# Fitting a minibinder to a gamma-butyrobetaine hydroxylase-like domain

A protein surface that mixes acidic, small polar and hydrophobic side chains makes competing demands on a partner, which must cover the oily groups without stranding the charged ones away from water. The target here, a gamma-butyrobetaine hydroxylase-like N-terminal domain-containing protein from Alteromonadales, spreads such a mixture across strands, helices and loops.

Target sequence: MALTMISITDAQLHCDSSLVKVCFDDNSNHFISFELLRIYSPMACKVPDGHQQPRLVTDKAFVRVDKMTHLPKGGLTITFDDGHFSGIFEPHYLLKLCQEQDSLWCDYLARFKAAQQWRNNTISAQVLY

Starting minibinder, 64 residues: QRVREVKLLKKLDENVATFRFRDRTYALSYDPNKGTYRLLGPHGRGIVIDAVDMEKGRVRIVEV

Here is the predicted structure of the unmutated complex.
């Protein structure tokens, strides 16, 4: 068995395309959207006390990044222009997001669609993605 | 199904490029595991990539 200790070697904002480029020490490079990072940020994924799921994140298709910091001990933090602080994207978690982003997006759309079906009357204004 | 052709705006990497459609910037990348180009992240909703011509800088998309 080889448990790979993964580290972030570089992180770049590409604001025109709303992407972050993340480079890891296994020589892999990944692009991931501001929106996906906002949806799956560690703080956005916290389950509130007394609830069974995190709150559904909506309306972040055009979210911007105010600040991104690559921490000395590893990890990445992002403050978005809606005031949300991400918490720490640990390197292994960020790599997972990058590698699995297609399935994570599908999971998000399923959650969003289920929430809209439950509400039944406000869906059309919030389904634009 | 509606087929559209769009111009690539910018190459971000050897296998990653962007285009704009209906006020949104999309990125596409080559997936070596599947041998195809695919859309990156949540920006792919509402469209599917039909064909990519990197030499001419053109992408054919299908609105779904």
């Amino acid at each position: 068995m080889a448990l790979t200790m993964i580290s972030i070697t570089d992180a770049q904002l590409h604001c025109d395309s709303s992407l972050v480029k993340v480079c890891f020490d296994d020589n892999s490079n990944h692009f991931i959207s501001f929106e996906l990072l906002r949806i799956y940020s560690p703080m956005a994924c916290k389950v509130p006390d007394g609830h069974q799921q995190p709150r559904l994140v909506t309306d972040k298709a055009f979210v911007r990044v105010d600040k991104m910091t690559h921490l000395p001990k590893g990890g990445l933090t992002i403050t978005f222009d809606d005031g949300h602080f991400s918490g720490i994207f640990e390197p292994h978690y960020l790599l997972k997001l990058c590698q699995e982003q297609d399935s994570l997006w599908c999971d998000y759309l399923a959650r969003f669609k289920a929430a809209q079906q439950w509400r039944n009357n406000t869906i059309s204004a919030q389904v634009l993605y | 199904q509606r087929v559209r052709e769009v111009k690539l705006l910018k190459k971000l990497d050897e296998n990653v490029a962007t285009f704009r459609f209906r006020d949104r910037t999309y990125a596409l990348s080559y997936d070596p595991n599947k041998g195809t180009y695919r859309l990156l992240g949540p920006h792919g909703r509402g469209i599917v990539i039909d064909a990519v011509d990197m030499e001419k800088g053109r992408v054919r998309i299908v609105e779904v």

Nothing here is measured: the structures are predictions, and each outcome comes from comparing how a model rates the predicted interfaces.

At the start, binder residues L12, D13 and V16 gather around target F31, and binder P42 and R45 lie against target W105. Salt bridges join binder D13, R38 and R45 to target K21, D102 and E35, respectively. Each trial applies one or more swaps to the baseline, the best design so far.

## 1. L39Q and L40P

Swapping binder L39 for glutamine and L40 for proline gives a large predicted loss. The leucines sit where strand 5 runs into a loop, L39 grazing target D102 and L40 grazing target F31 and Q101. The model cannot place the variant reliably, so there are no new contacts to read. Proline restricts the backbone and may distort the loop, but its effect cannot be separated from that of glutamine. Neither swap is kept.

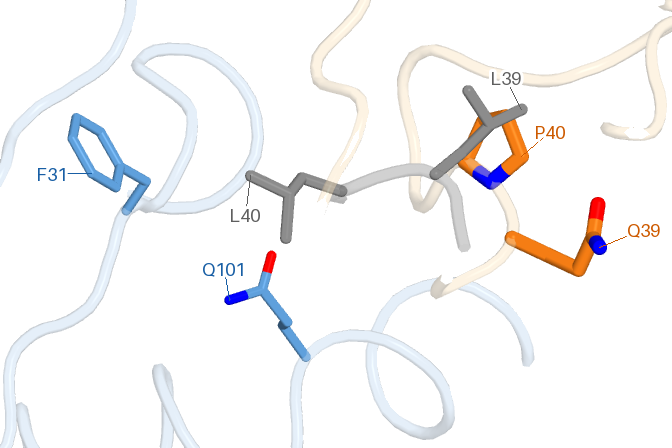
L40P and L39Q laid onto the earlier pose near target F31 and Q101, with old side chains gray, new ones orange and target residues blue. Throughout, dashed lines are the polar contacts of just the one model drawn; the text follows the consensus of the predictions, so the two can differ.

## 2. S29R and G41T

With S29R on strand 4 and G41T in the loop after strand 5, the design is predicted to bind better. Binder S29 has no stable partner, whereas the long, positive R29 forms a salt bridge with target D102. Binder G41 makes a backbone hydrogen bond to target Q101; T41 instead rests against target L19 and S33, and the pose shifts. Either charge pairing or added packing could be responsible. Both swaps enter the baseline.

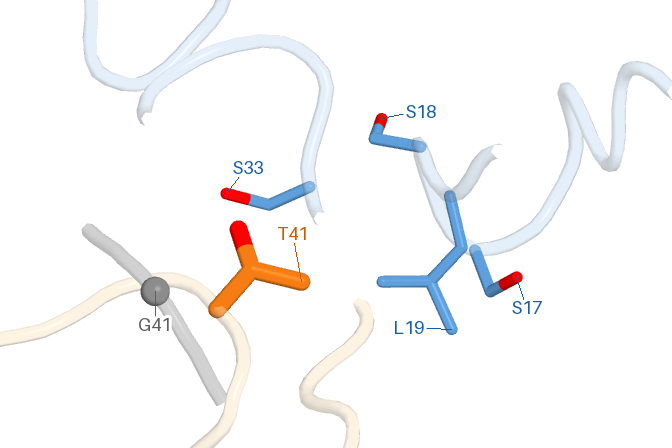
G41T with target S17, S18, L19 and S33, the old binder laid onto the new pose.

## 3. V16L

V16L, on binder strand 3, leaves predicted binding essentially unchanged. Valine and leucine both lie against target F31, which suggests that the ring accepts either aliphatic shape. New contacts elsewhere, including a hydrogen bond from binder H43 to target S33, bring no net advantage. The baseline keeps valine.

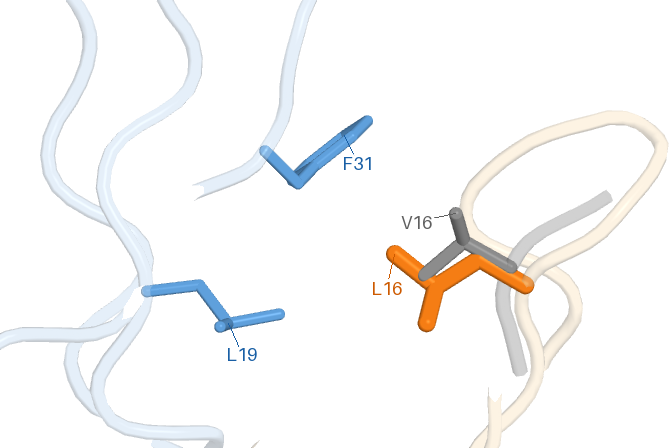
V16L beside target L19 and F31.

## 4. D13S and T25S

Together, D13S on strand 2 and T25S on strand 4 are predicted to impair binding. Binder D13 leans on target F31, which the shorter serine hardly reaches. Binder T25 brushes target D16 and S17, and S25 only D16. Packing also lapses between binder T41 and target S33, and between binder R45 and target A61. Trimming these side chains may loosen the fit, and the pair is dropped.

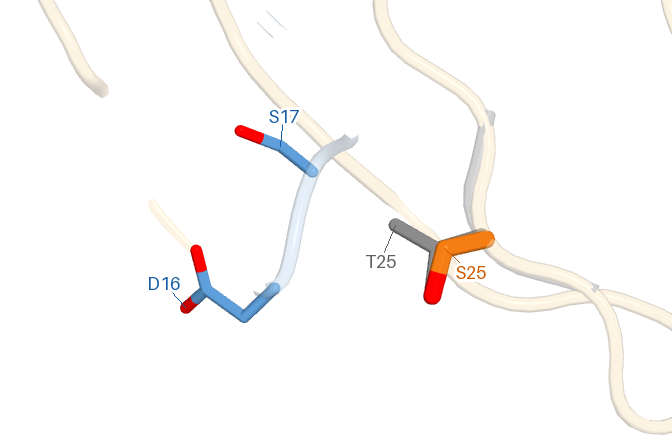
T25S near target D16 and S17.

## 5. P42Q

The loop swap P42Q makes the design more likely to bind, by the model. Proline only skims target E35, while glutamine extends to the indole of target W105. A longer side chain on a freer backbone plausibly suits this broad aromatic surface, even though binder T41 loses touch with target S33. Q42 is carried forward.

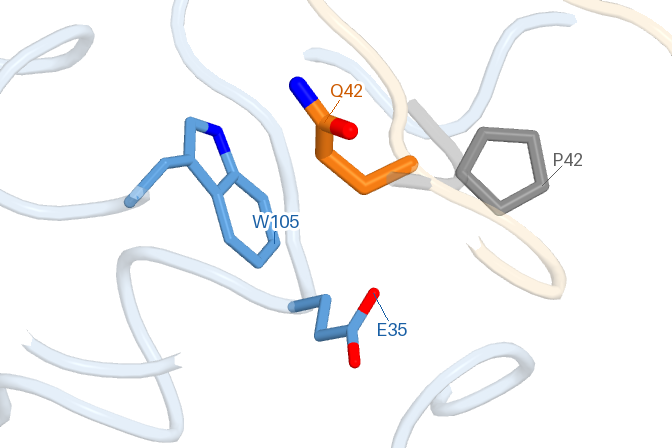
P42Q with target E35 and W105.

## 6. H43Y

At the next loop position, H43Y brings a predicted gain. Histidine hydrogen-bonds to the backbone of target A61 and sits against target F62. Tyrosine lies instead on W105 and L109, a turn apart on a target helix. Its larger ring probably covers this hydrophobic patch well enough to repay the lost hydrogen bond. Y43 joins the baseline, in which binder Q42 now meets target F62.

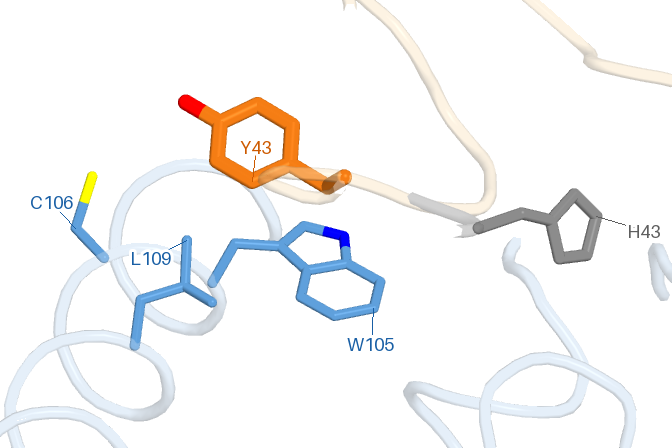
H43Y with target W105, C106 and L109, the old binder laid onto the new pose.

## 7. D13E and D31N

Combining D13E with D31N, on strand 4, is predicted to impair binding severely. Locally, both look helpful. Binder D13 now barely reaches target F31, whereas E13 presses against it and pairs with target K21. Binder N31 removes a negative charge from beside target D102. However, the pose shifts: binder Y43 leaves target W105 and L109, and binder Q42 moves from target F62 to W105. These changes may outweigh the better charge matching. The baseline stands.

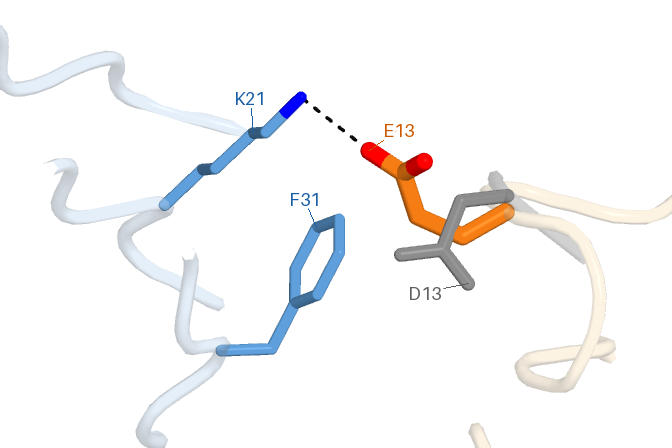
D13E beside target K21 and F31.

## 8. L12R and R45K

A design carrying L12R and R45K is far less likely to bind, by the model. In the baseline, L12 on binder strand 2 covers target F31, while R45 in the binder loop pairs with target E35 and touches A61. The variant has no dependable docked arrangement. A charge replacing a hydrophobic contact could be the cause, as could lysine's shorter reach. Both swaps are discarded.

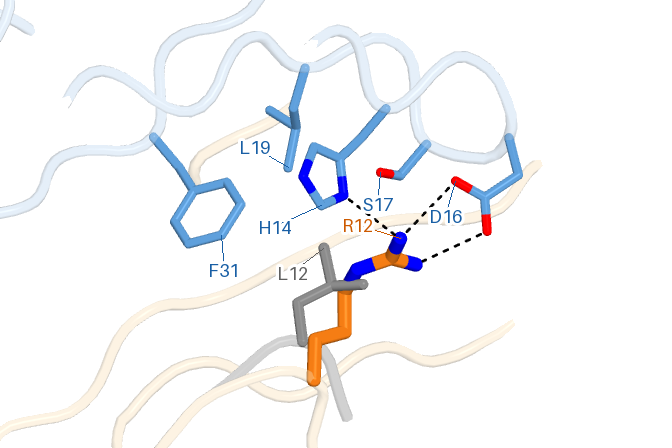
L12R with target H14, D16, S17, L19 and F31.

## 9. A17G and R45E

A17G and R45E together produce a large predicted loss. Binder position 17, on strand 3, has no lasting target contact either way, though glycine can destabilize a strand. Binder E45 gives up arginine's hold on target E35 and A61, as might be expected when one acid faces another. Binder Y43 also moves from target W105 and L109 to A61 and F62. The pair is rejected, with each swap's share unresolved.

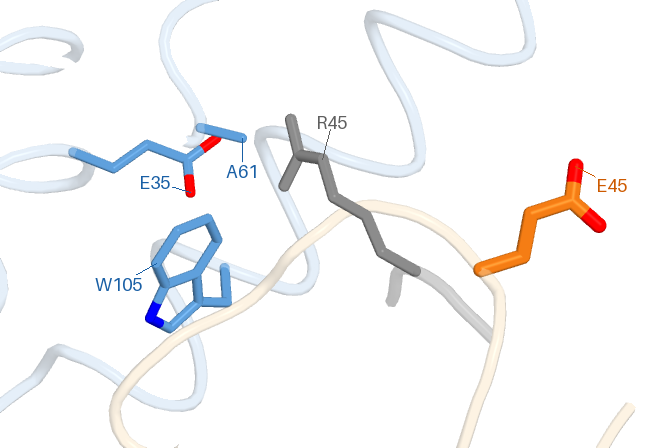
R45E with target E35, A61 and W105.

## 10. D13E

With D13E alone, the design is predicted to bind much worse. The extra methylene again gives a salt bridge to target K21 and firmer contact with target F31, and no other contact is lost. The contacts do not explain this result, but it shows that D13E can cause a large setback without D31N. Aspartate stays.

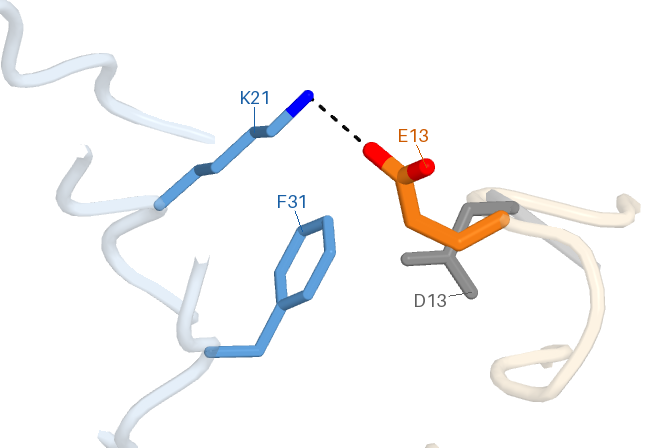
D13E and the target residues K21 and F31.

## 11. D13E and T36A

Pairing D13E with T36A, on strand 5, sharply impairs predicted binding. Binder E13 engages target K21 and F31 as before, while neither threonine nor alanine at binder position 36 holds on to the target. Binder Q42 slips off target F62. The outcome resembles that of D13E alone, so alanine offers no evident rescue, and neither swap is retained.

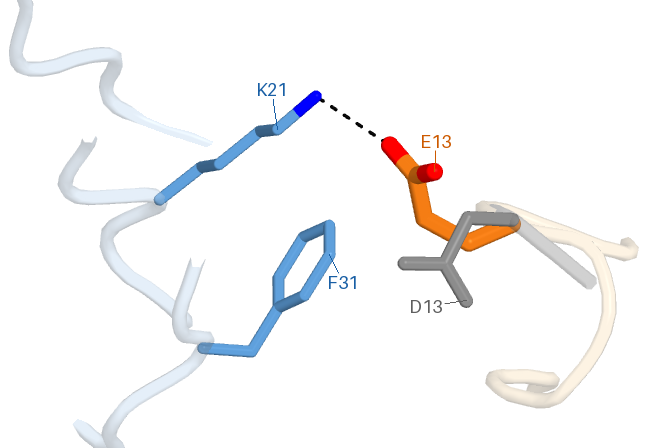
D13E near target K21 and F31.

## 12. D13E and R45E

The combination of D13E and R45E is predicted to bind worse. The binder settles into a different pose, where E13 pairs with target K21, and E45 trades target E35 and A61 for contact with L109 and a salt bridge to K113. Meanwhile, binder R29 loses its bridge to target D102, and binder A27 leaves target L19. A positive partner for E45 may be why the loss is milder than with D13E alone, but the baseline remains ahead.

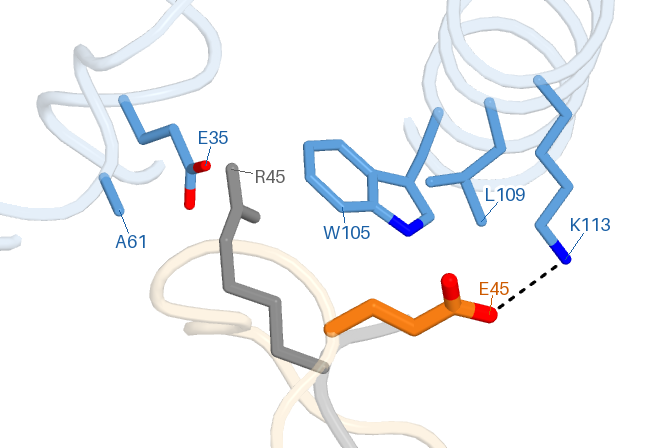
R45E with target E35, A61, W105, L109 and K113.

## 13. R45E

By itself, R45E causes a large predicted loss. The salt bridge to target E35 and the contact with target A61 vanish, and glutamate finds no replacement partner. Binder Y43 also parts from target L109. This suggests that arginine both complements the target's acid and steadies the neighbouring loop. R45 is kept.

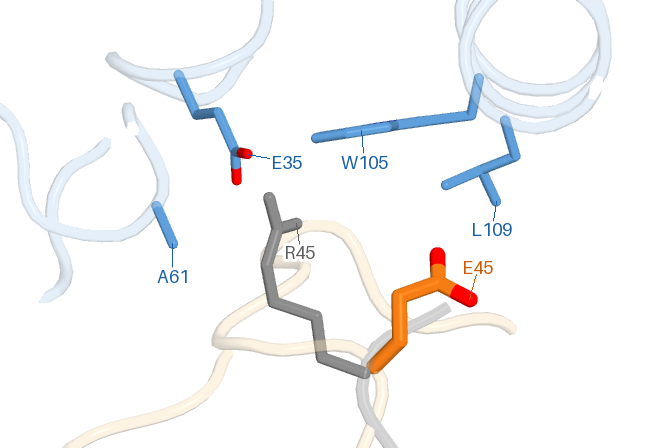
R45E near target E35, A61, W105 and L109.

## 14. G57K

G57K, on binder strand 7, leaves the design much less likely to bind, by the model. Neither residue makes a sustained target contact, yet binder Q42 loses target F62 and binder R45 loses target A61, while binder D13 gains contact with target F31. The effect appears indirect. Glycine allows backbone angles that lysine disfavors, so the binder's own fold may be strained. The swap is dropped.

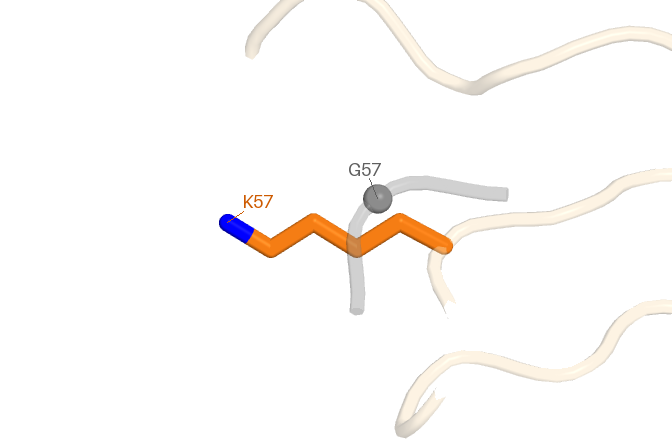
G57K, with no target residue close enough to be drawn.

## 15. R45I

The swap R45I is predicted to weaken binding greatly. Isoleucine, short and uncharged, keeps neither the bridge to target E35 nor the contact with target A61. Binder Y43 gains a backbone hydrogen bond to target E35 but abandons W105 and L109. Since a neutral residue also fares poorly, charge repulsion is probably not the whole story of R45E: arginine's own interactions seem to matter. The baseline is unchanged.

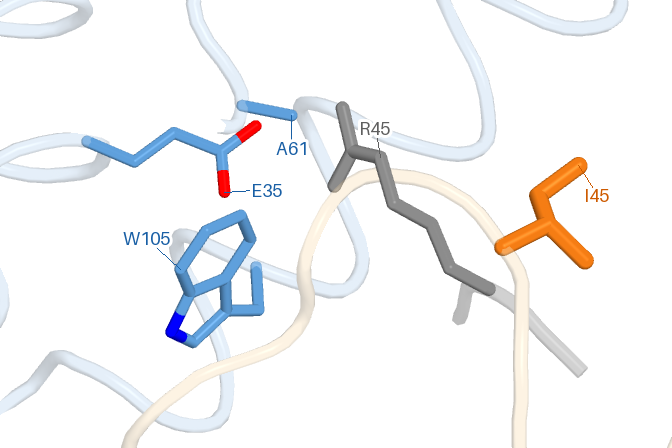
R45I with target E35, A61 and W105.

## 16. V16T

A large predicted loss follows from V16T. Threonine has nearly valine's shape and still lies against target F31, but carries a hydroxyl in place of a methyl. Farther off, binder R29 separates from target D102, and binder Q42 shifts from target F62 to W105. Given that leucine is tolerated in an earlier baseline, this position appears more sensitive to polarity than to size. Valine remains.

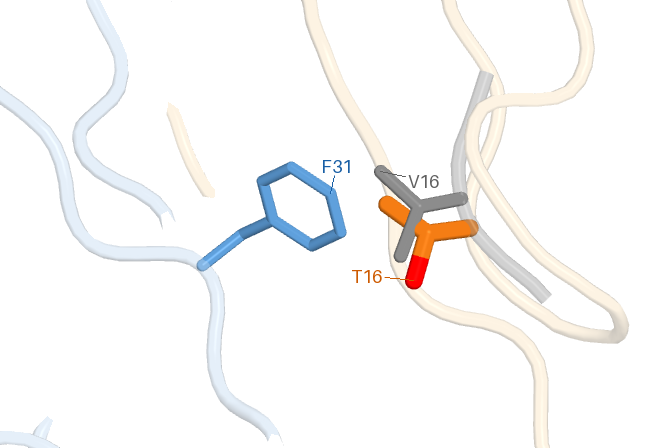
V16T beside target F31.

## 17. L40F and Y43H

With the loop swaps L40F and Y43H, the design is predicted to bind far worse. Binder L40 rests on target L19, and phenylalanine extends that contact to target F31. The restored histidine, however, sits at target S17 and hydrogen-bonds to its backbone, giving up tyrosine's cover of target W105 and L109. That reading agrees with trial 6, although the bulkier F40 may contribute too. Neither swap is adopted.

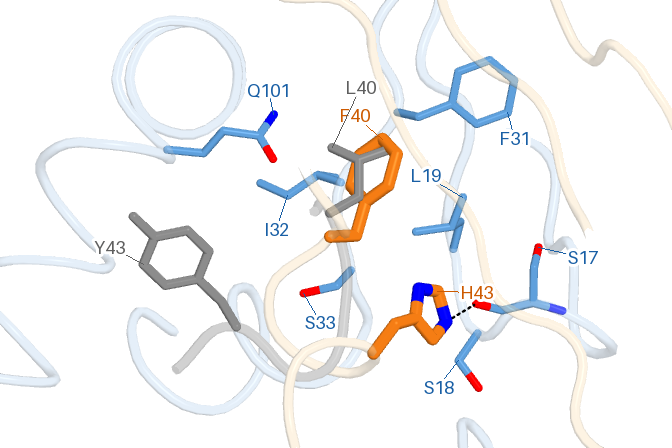
L40F and Y43H with target S17, S18, L19, F31, I32, S33 and Q101.

## 18. L12Y

L12Y, on binder strand 2, is predicted to impair binding heavily. Tyrosine preserves leucine's contact with target F31, adds target H14 and hydrogen-bonds to target S17. These richer contacts leave the loss unexplained, though fitting a rigid ring and stripping water from its hydroxyl may carry a cost. Leucine is retained.

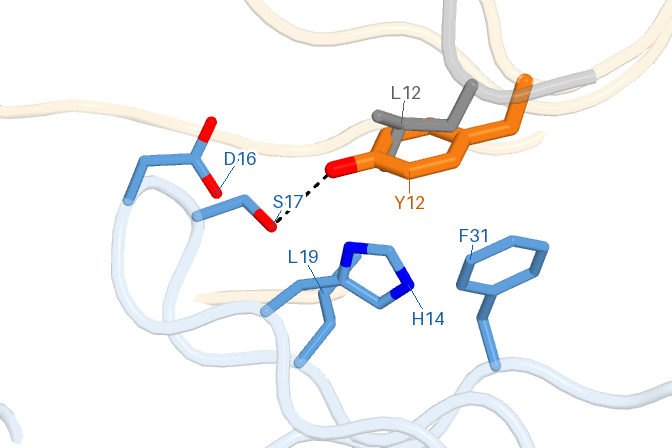
L12Y with target H14, D16, S17, L19 and F31.

## The final design and what the target wants

The best design is the one from trial 6, carrying S29R, G41T, P42Q and H43Y. It is predicted to bind far better than the start, and its interface is modelled with confidence.

Final sequence: QRVREVKLLKKLDENVATFRFRDRTYALRYDPNKGTYRLLTQYGRGIVIDAVDMEKGRVRIVEV

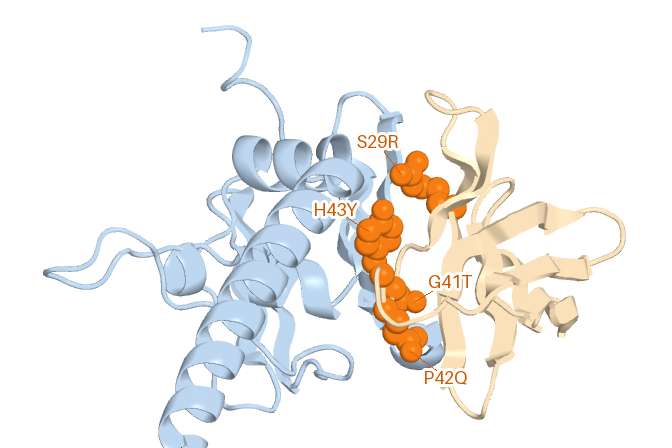
The whole final complex, with the target pale blue, the binder pale orange and side chains that differ from the start as orange spheres.

The predictions favor aliphatic cover for the target's strands: binder L12 and V16 on target F31, and binder A27 and L40 on target L19. In the binder loop they favor tyrosine at 43, spanning target W105 and L109, and glutamine at 42, which joins binder R24 against target F62. The target's acids are well served by arginines, with binder R45 at target E35 and binder R29 and R38 at target D102. The benefit of R29 is seen only together with T41.

The predictions disfavor an acid or isoleucine at binder position 45, a polar threonine at 16, tyrosine at 12, glutamate at 13 and lysine in place of G57, as well as the L39Q and L40P pair. They favor preserving the hydrophobic patches and arginine pairings together, since an added salt bridge or hydrogen bond does not by itself improve predicted binding.